Target, the LysR-type helix-turn-helix domain of a Lactobacillus protein: MNDPDIMLNYLETLLKESNFTRAAEHLYISQPYLTQLIKRVEKKLGTTIINRDKVPFTLTESGQIYYQYLEC

Starting antibody Fv: VH: QVQLQESGPGLVAPSQSLSITCTVSGFSLTEYDVNWVRQPPGKGLEWLGMIDDGGNTYYNSALKSRLSISKDNSKSQVFLKMNSLHTDDTARYYCARFDVGGLDYWGQGTTLTVSS VL: DIVLTQSPASLSASVGETVTITCRASGNVRGAVAWYQQKQGKSPQLLVYYADDLADGVPSRFSGSGSGTQYSLKINSLQPDDFGSYYCQHAYSDVFTFGGGTKLEIK

Here is the predicted structure of the unmutated complex.
């Protein structure tokens, strides 16, 4: 995957929509693909990057670090 | 330990319906997707469909009108139903767990023969 | 639907050789390609996911690569246990598809 600009767009859209289905629709990708992509990132990092417990979705501490990494 | 096991009728007549149950253990159906894949004798793998952790279903485009996938999270079971069976539906049917871009655990499969 | 064209359909090789199997997608699958090994009479086993991530317990002589529409599985230093069938699969869209398979036989 893994152009950082593409990942930034996906992550920003997911946070804005706070809904995997709506984010996937906005991005013109399948919802299963978006979900598994986030899981792949979390598996590689060994930690969660998105707090999904409530709406709106927010970045975890590790998610914020990852986001800043992608901006560089 | 993650396990999946398929259970089905073995032999079914043409035009009848298939029902296969996938019983899983070692993981929750609320956390992982389960896929159905078949393999006709001597041929390649064919994806049939999937049910995700939230219960959404996705199907092979060519077979969609004949397929139905459902699950019971509390019983750790996933169900495949296929209507209007034809002899070309003779195959080994697998369920498999989908995680992080791949089918990481597979059942042993169950053979379906469609014959009069 | 995205069609995967796998080549070659069959391949003969000797123990110790290096082989490469290719998988071409009819559309960009953005690295969402997995590879499976199936030995005769057995269930498929995951080798590679997301184009180049090796599944747990898979020997490092297996490697995946590719991007966009072109993907490959490389097997270095073939062992007797590596003979069997290999399949690629994409997991990009709402409909997953498998390649047609490659049968790897001992020469």
């Amino acid at each position: 995957m893994n152009d950082p600009d593409i990942m930034l767009n996906y992550l920003e859209t997911l946070l804005k929509e706070s809904n995997f289905t709506r984010a996937a629709e906005h991005l013109y990708i399948s919802q299963p693909y978006l979900t598994q992509l986030i899981k792949r990132v979390e598996k590689k990092l060994g930690t969660t990057i998105i707090n999904r417990d409530k709406v709106p979705f927010t970045l975890t501490e590790s998610g914020q670090i990852y986001y800043q990494y992608l901006e560089c | 330990q993650v396990q999946l096991q398929e259970s089905g009728p073995g032999l079914v007549a043409p035009s009848q319906s298939l029902s296969i149950t996938c019983t899983v253990s070692g993981f929750s159906l609320t956390e992982y997707d389960v896929n159905w894949v078949r393999q006709p004798p001597g041929k390649g793998l064919e994806w049939l469909g999937m049910i995700d952790d939230g219960g959404n279903t996705y199907y092979n485009s060519a077979l969609k009108s004949r397929l139905s996938i459902s699950k019971d999270n509390s019983k750790s079971q996933v169900f495949l139903k296929m209507n209007s069976l034809h002899t070309d539906d003779t195959a080994r049917y697998y369920c498999a767990r989908f995680d992080v871009g791949g089918l990481d655990y597979w059942g042993q499969g169950t053979t379906l023969t469609v014959s009069s | 639907d995205i069609v995967l064209t796998q080549s070659p359909a069959s391949l003969s090789a000797s123990v110790g050789e290096t082989v490469t199997i290719t998988c071409r997608a009819s559309g960009n699958v953005r690295g969402a390609v997995a590879w499976y090994q199936q030995k005769q009479g057995k269930s498929p086993q995951l080798l590679v996911y997301y184009a180049d991530d090796l599944a747990d317990g898979v020997p490092s002589r297996f490697s995946g690569s590719g991007s966009g529409t072109q993907y490959s599985l490389k097997i270095n230093s073939l062992q007797p246990d590596d003979f069997g069938s290999y399949y690629c699969q994409h997991a990009y869209s709402d409909v997953f598809t498998f390649g047609g398979g490659t049968k790897l036989e001992i020469k």

The site is mostly helical. It runs from Ser30, Gln31, Pro32 and Tyr33 through Gln36 and Leu37 to a basic patch of Lys39, Arg40, Lys43 and Lys44. Antibody residues are marked heavy-chain or light-chain and numbered sequentially along each chain; unmarked residues are the target's. Every structure and binding outcome here is computed, not measured. Each mutant is built on the parent, the best design so far, and compared with it.

The first mutant is light-chain Y50H + Y92F. Light-chain Tyr50 hydrogen-bonds to the Leu37 backbone and rests against Arg40, while light-chain Tyr92 lies against Tyr33 and bonds to Ser30 through its backbone. The mutant is predicted to bind more weakly than the parent. The model cannot place it reliably. Histidine may be too short to reach Leu37, but the two replacements cannot be judged separately.

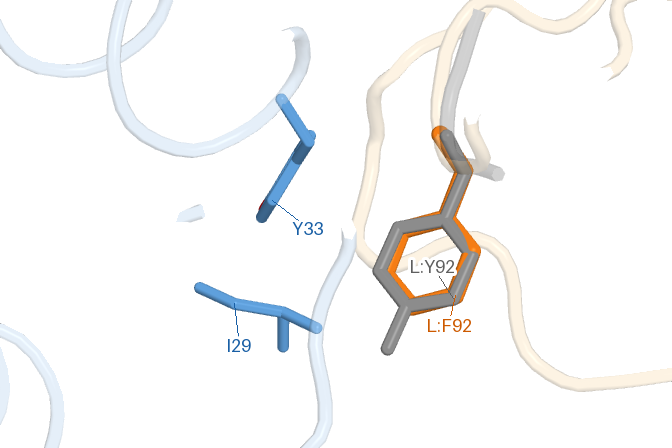
Light-chain Y92F near Ile29 and Tyr33, laid onto the parent's pose, with the old side chain gray, the new one orange and target residues blue. These views use one predicted model apiece and draw its polar contacts as dashes; the description keeps to bonds found in a majority of the models.

Next is heavy-chain V100W + light-chain S93T. Heavy-chain Val100, in CDR-H3, sits against Arg40 and Lys43, its backbone bonded to Gln36; light-chain Ser93 grazes Ser30. Of the two designs, the better predicted binder is the parent. The mutant's pose is uncertain. The bulky indole may crowd the helix, though the threonine could also contribute.

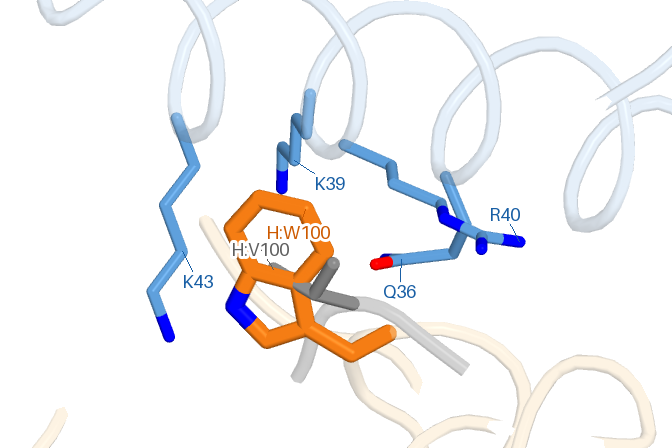
Heavy-chain V100W with Gln36, Lys39, Arg40 and Lys43.

Light-chain Y50R exchanges the CDR-L2 tyrosine that contacts Leu37 and Arg40. Its computed binding is weaker than the parent's. No dependable pose emerges. Losing the ring and its hydroxyl probably hurts, as may a positive charge beside Arg40.

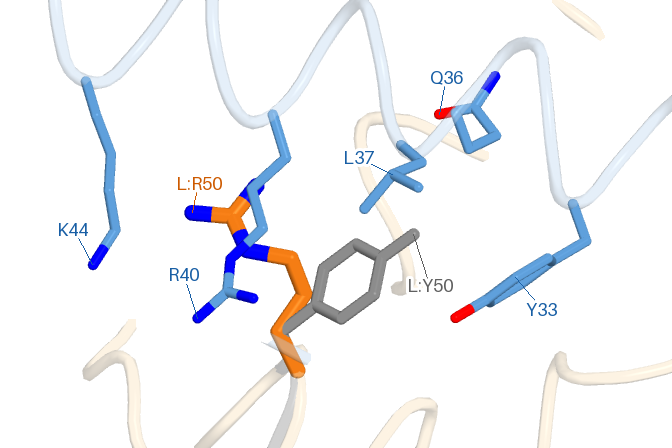
Light-chain Y50R, laid onto the parent's pose, with Tyr33, Gln36, Leu37, Arg40 and Lys44.

Light-chain D53S replaces an aspartate that forms salt bridges with Arg40 and Lys44. Against the parent, this mutant is predicted to bind less tightly. Its position on the target is unresolved. Neutral serine cannot form salt bridges, which suggests that the basic patch needs the carboxylate.

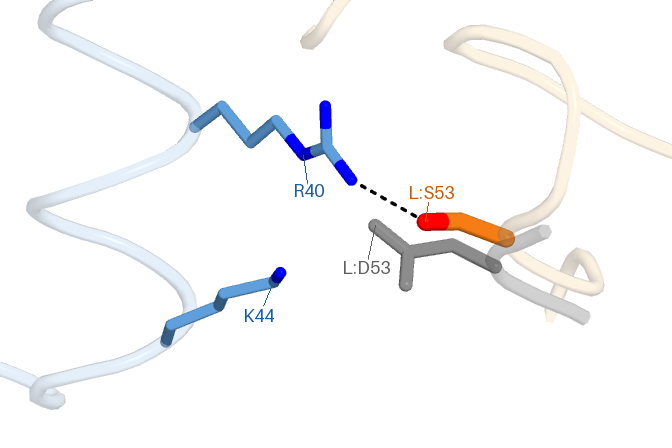
Light-chain D53S with Arg40 and Lys44.

Heavy-chain V100Y alters only the valine beside Gln36, Arg40 and Lys43. Between parent and mutant, the prediction favors the parent. There is no trustworthy pose. A large ring may keep the loop's backbone from approaching Gln36, as suspected for tryptophan.

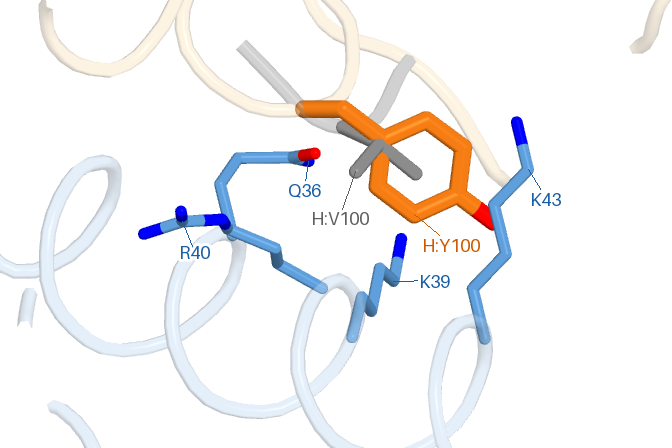
Heavy-chain V100Y with Gln36, Lys39, Arg40 and Lys43.

Heavy-chain D53S changes a CDR-H2 aspartate that only brushes Lys39. Modelled binding is about on par with the parent's, and the parent is kept. The serine makes no lasting target contact. Unlike its light-chain namesake, this aspartate apparently contributes little.

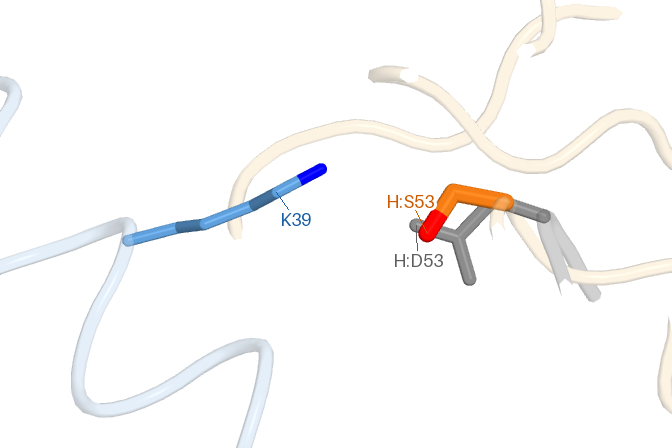
Heavy-chain D53S with Lys39.

In light-chain R30Y + Y50L, the CDR-L1 arginine being replaced hydrogen-bonds to Tyr10 and, through its backbone, to Tyr33; the tyrosine contacts Leu37 and Arg40. The mutant is expected to bind more weakly than the parent. It cannot be placed with confidence. Leucine has no hydroxyl to offer Leu37, consistent with the other substitutions there, but either replacement could be responsible.

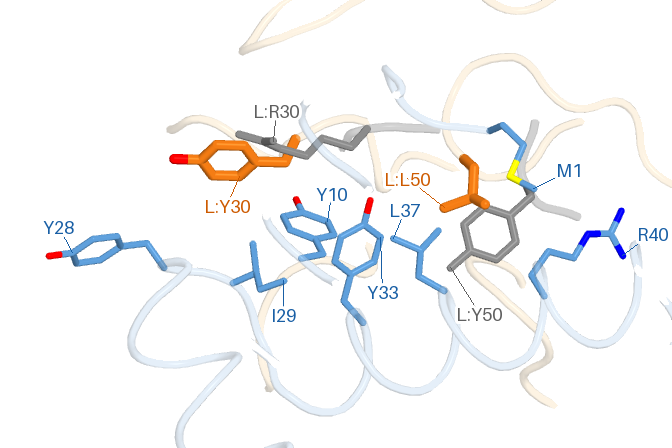
Light-chain R30Y + Y50L with Met1, Tyr10, Tyr28, Ile29, Tyr33, Leu37 and Arg40.

Light-chain A91S adds a hydroxyl to a CDR-L3 alanine that lightly touches Tyr33. The better predicted binder of the pair is the mutant, which becomes the parent. The serine holds no steady target contact, but light-chain Tyr50 now also leans on Leu37. The benefit may be indirect, through the seating of neighboring loops.

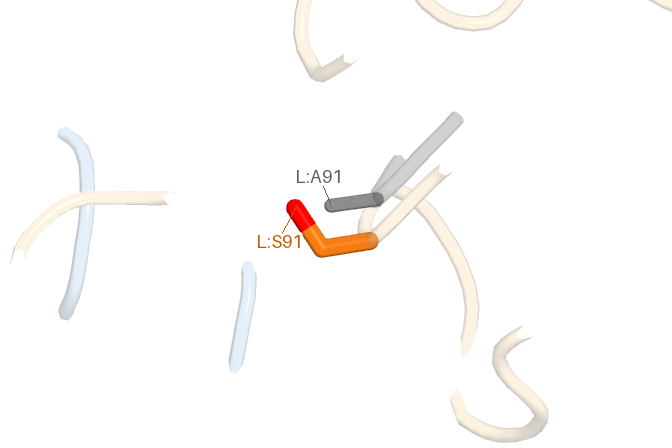
Light-chain A91S, with no target residue close enough to draw.

Light-chain R30I replaces an arginine that, in this parent, lies against Tyr33 and bonds to it through the backbone. Computed binding is far weaker than the parent's. No convincing pose is found. A branched, nonpolar side chain may suit this loop poorly and disturb its approach to Tyr33.

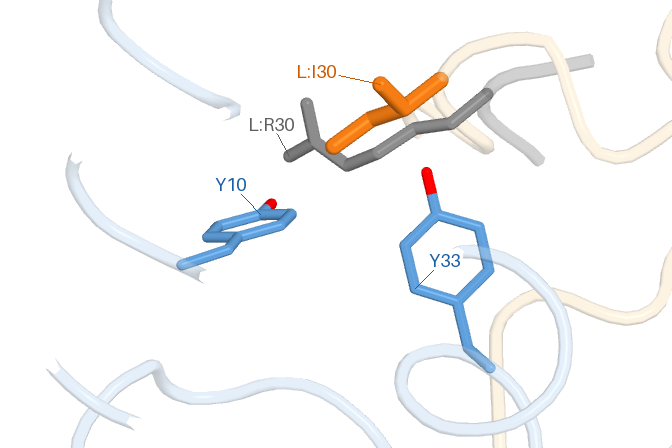
Light-chain R30I with Tyr10 and Tyr33.

Heavy-chain F98N + V100H come together with light-chain S93H. The phenylalanine rests on Gln36, the valine bonds to Gln36 and contacts Lys39, Arg40 and Lys43, and the serine grazes Ser30. This mutant is predicted to bind more weakly than the parent. The asparagine hardly reaches Gln36, and the light-chain histidine still only skims Ser30. Heavy-chain His100 stays against the basic residues and bonds to the Lys39 backbone, but it and heavy-chain Gly101 lose their backbone bonds to Gln36. That loosened hold may outweigh gains such as a salt bridge from heavy-chain Asp99 to Lys43, though no replacement is isolated.

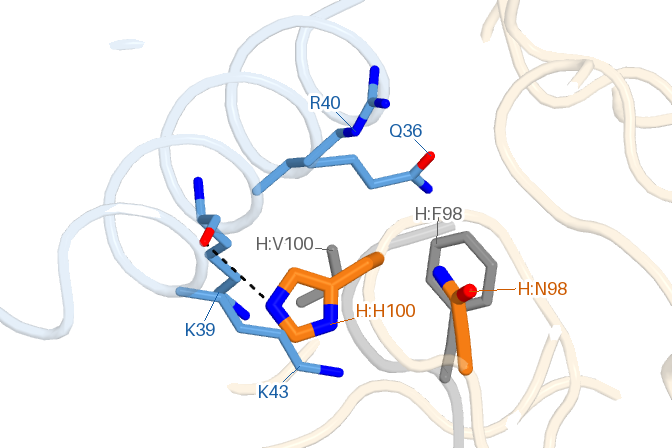
Heavy-chain V100H + F98N with Gln36, Lys39, Arg40 and Lys43.

Heavy-chain V100Q puts glutamine in place of the same valine, beside Gln36 and the basic patch. Of the two, the parent is the better predicted binder by a wide margin. The mutant has no reliable pose. Even a flexible, polar side chain fares poorly, suggesting that size is the difficulty.

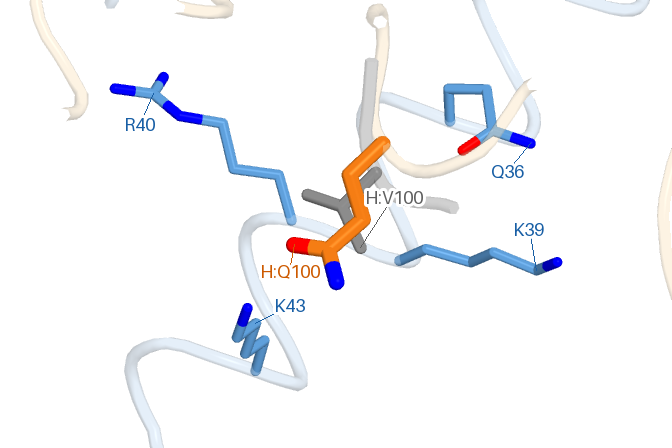
Heavy-chain V100Q with Gln36, Lys39, Arg40 and Lys43.

Heavy-chain F98L replaces the CDR-H3 ring resting on Gln36. Modelled binding is far stronger than the parent's, and the mutant is carried forward. Leucine keeps the Gln36 contact. Heavy-chain Asp33 gains a hydrogen bond to Gln36, heavy-chain Asp99 pairs with Lys43, and the light-chain Ser93 backbone bonds to Ser30. Light-chain Arg30 loses its bond to Tyr33, and light-chain Asp52 its salt bridge with Arg40. A smaller, still hydrophobic side chain probably lets polar partners settle around the helix.

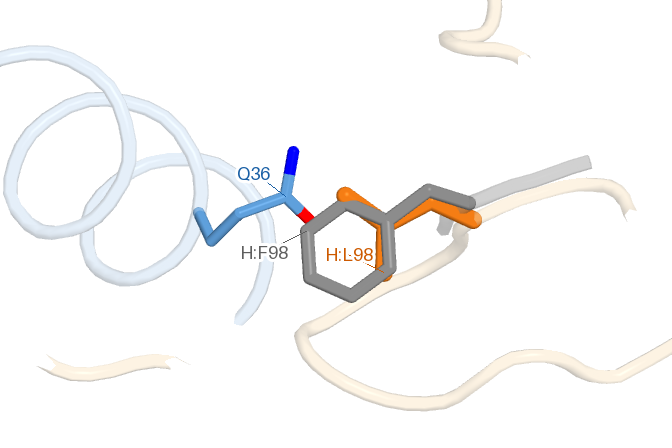
Heavy-chain F98L with Gln36.

The next mutant combines heavy-chain D53N with light-chain A32V + Y49H. The aspartate now forms a salt bridge with Lys39, the alanine sits against Tyr33, and the framework tyrosine brushes Lys43. The mutant is predicted to bind less tightly than the parent. Asparagine loses Lys39, while valine and histidine keep their predecessors' contacts. Heavy-chain Asp33 and Asp99 let go of Gln36 and Lys43. The larger valine might shift the fit, but the cause cannot be assigned.

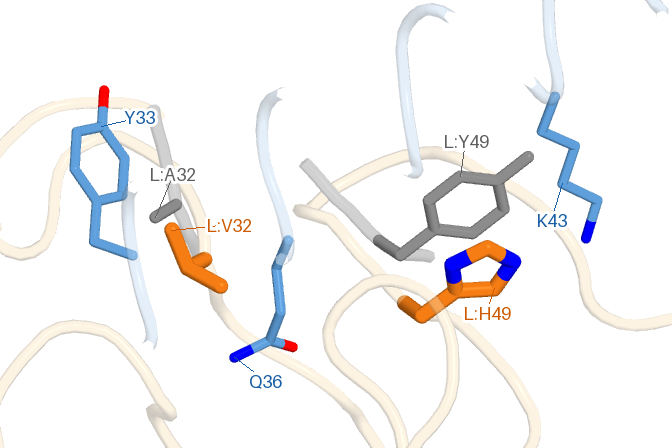
Light-chain A32V + Y49H with Tyr33, Gln36 and Lys43.

Heavy-chain Y58I + light-chain A32G replaces a tyrosine that bonds to Gln31 and covers Pro32, and the alanine against Tyr33. The prediction favors the parent by a large margin. Isoleucine only grazes Pro32, and glycine only grazes Tyr33. Heavy-chain Asp33, Asp53 and Asp99 also lose their partners. Both replacements thin the contact with neighboring rings, which probably loosens the whole interface.

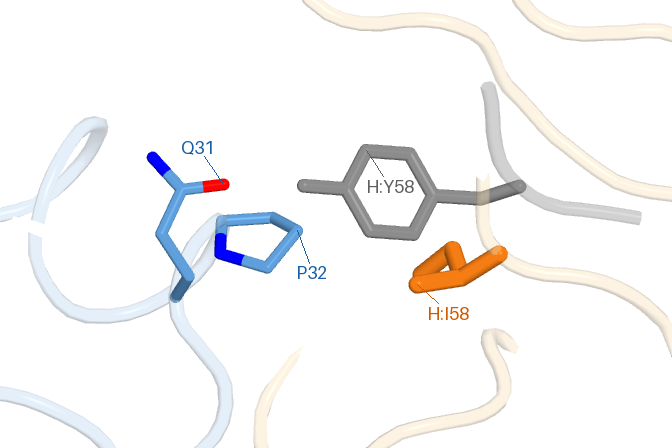
Heavy-chain Y58I with Gln31 and Pro32.

Heavy-chain V100G + light-chain R30N shortens two side chains. The valine contacts Gln36, Arg40 and Lys43, while the arginine now merely brushes Met1, Ile6, Tyr10 and Tyr33. Computed binding is stronger than the parent's, so both replacements are kept. Glycine preserves the backbone bond to Gln36, and asparagine lightly touches Tyr33. Light-chain Tyr49 settles against Arg40 and Lys43, and heavy-chain Asp104 pairs with Lys43, while heavy-chain Asp53 loses Lys39. Removing the valine side chain plausibly makes room for the new contacts, although the asparagine may share the credit.

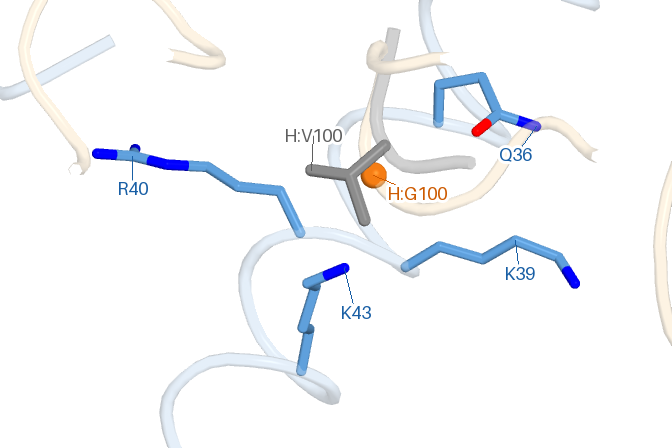
Heavy-chain V100G with Gln36, Lys39, Arg40 and Lys43.

Heavy-chain G54R is paired with light-chain G31N + S93T. Neither glycine has a steady target contact, and the serine's backbone bonds to Ser30. The mutant is predicted to bind more tightly than the parent and takes its place. Heavy-chain Arg54 reaches out to lie against Phe20 and hydrogen-bond to Gln31. The new asparagine stays clear of the target and the threonine only skims Ser30, but light-chain Asn30 gains a backbone bond to Tyr33. The arginine's reach is the likeliest benefit, though it is not tested alone, and it comes with heavy-chain Arg97 now near the like-charged Lys43.

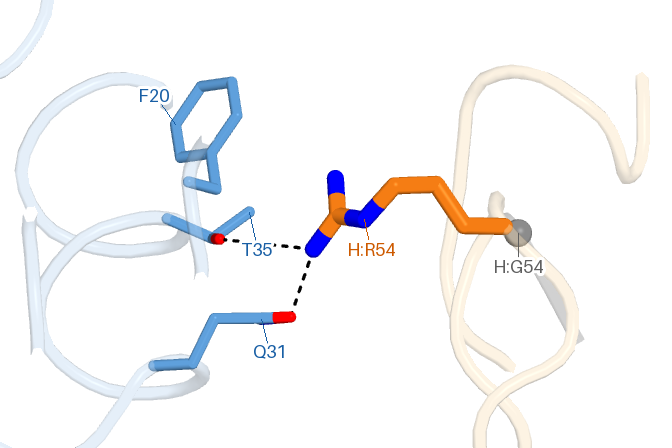
Heavy-chain G54R with Phe20, Gln31 and Thr35.

That mutant is the best overall, with a confidently modelled interface and far stronger predicted binding than the starting Fv. It carries heavy-chain G54R + F98L + V100G and light-chain R30N + G31N + A91S + S93T.

Final sequence: VH: QVQLQESGPGLVAPSQSLSITCTVSGFSLTEYDVNWVRQPPGKGLEWLGMIDDRGNTYYNSALKSRLSISKDNSKSQVFLKMNSLHTDDTARYYCARLDGGGLDYWGQGTTLTVSS VL: DIVLTQSPASLSASVGETVTITCRASGNVNNAVAWYQQKQGKSPQLLVYYADDLADGVPSRFSGSGSGTQYSLKINSLQPDDFGSYYCQHSYTDVFTFGGGTKLEIK

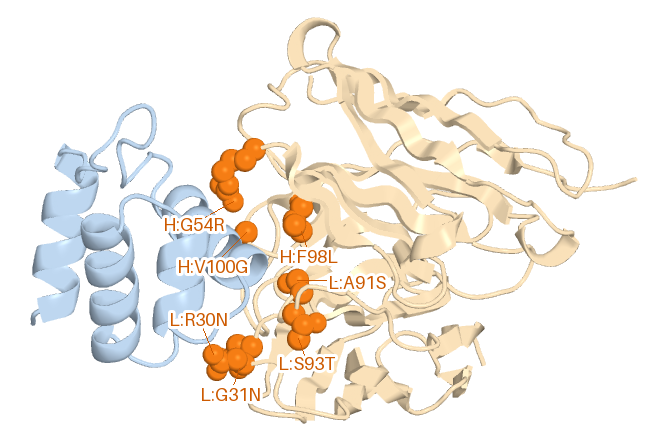
The whole final complex, target pale blue and antibody pale orange, with side chains that differ from the start as orange spheres.

For this target, the predictions favor a compact CDR-H3 around Gln36: leucine at heavy-chain 98, glycines at 100 and 101 bonding through their backbones, and heavy-chain Asp33 alongside. Every mutant with something larger than valine at heavy-chain 100 fares worse. The basic patch suits acids and tyrosines, with light-chain Asp53 on Arg40 and Lys44, heavy-chain Asp99 and Asp104 on Lys43, and light-chain Tyr49 and Tyr50 against Arg40. Neutralizing light-chain Asp53 or replacing light-chain Tyr50 is disfavored, whereas heavy-chain Asp53 appears dispensable.

At the other end, the predictions favor keeping Pro32 and Tyr33 covered by heavy-chain Tyr58 and light-chain Ala32 and Tyr92, though these are only varied in combination. Light-chain 30 seems to suit a polar side chain, and isoleucine is best avoided there. Serine is preferred to alanine at light-chain 91, and a long arginine at heavy-chain 54 may usefully extend the interface to Phe20 and Gln31.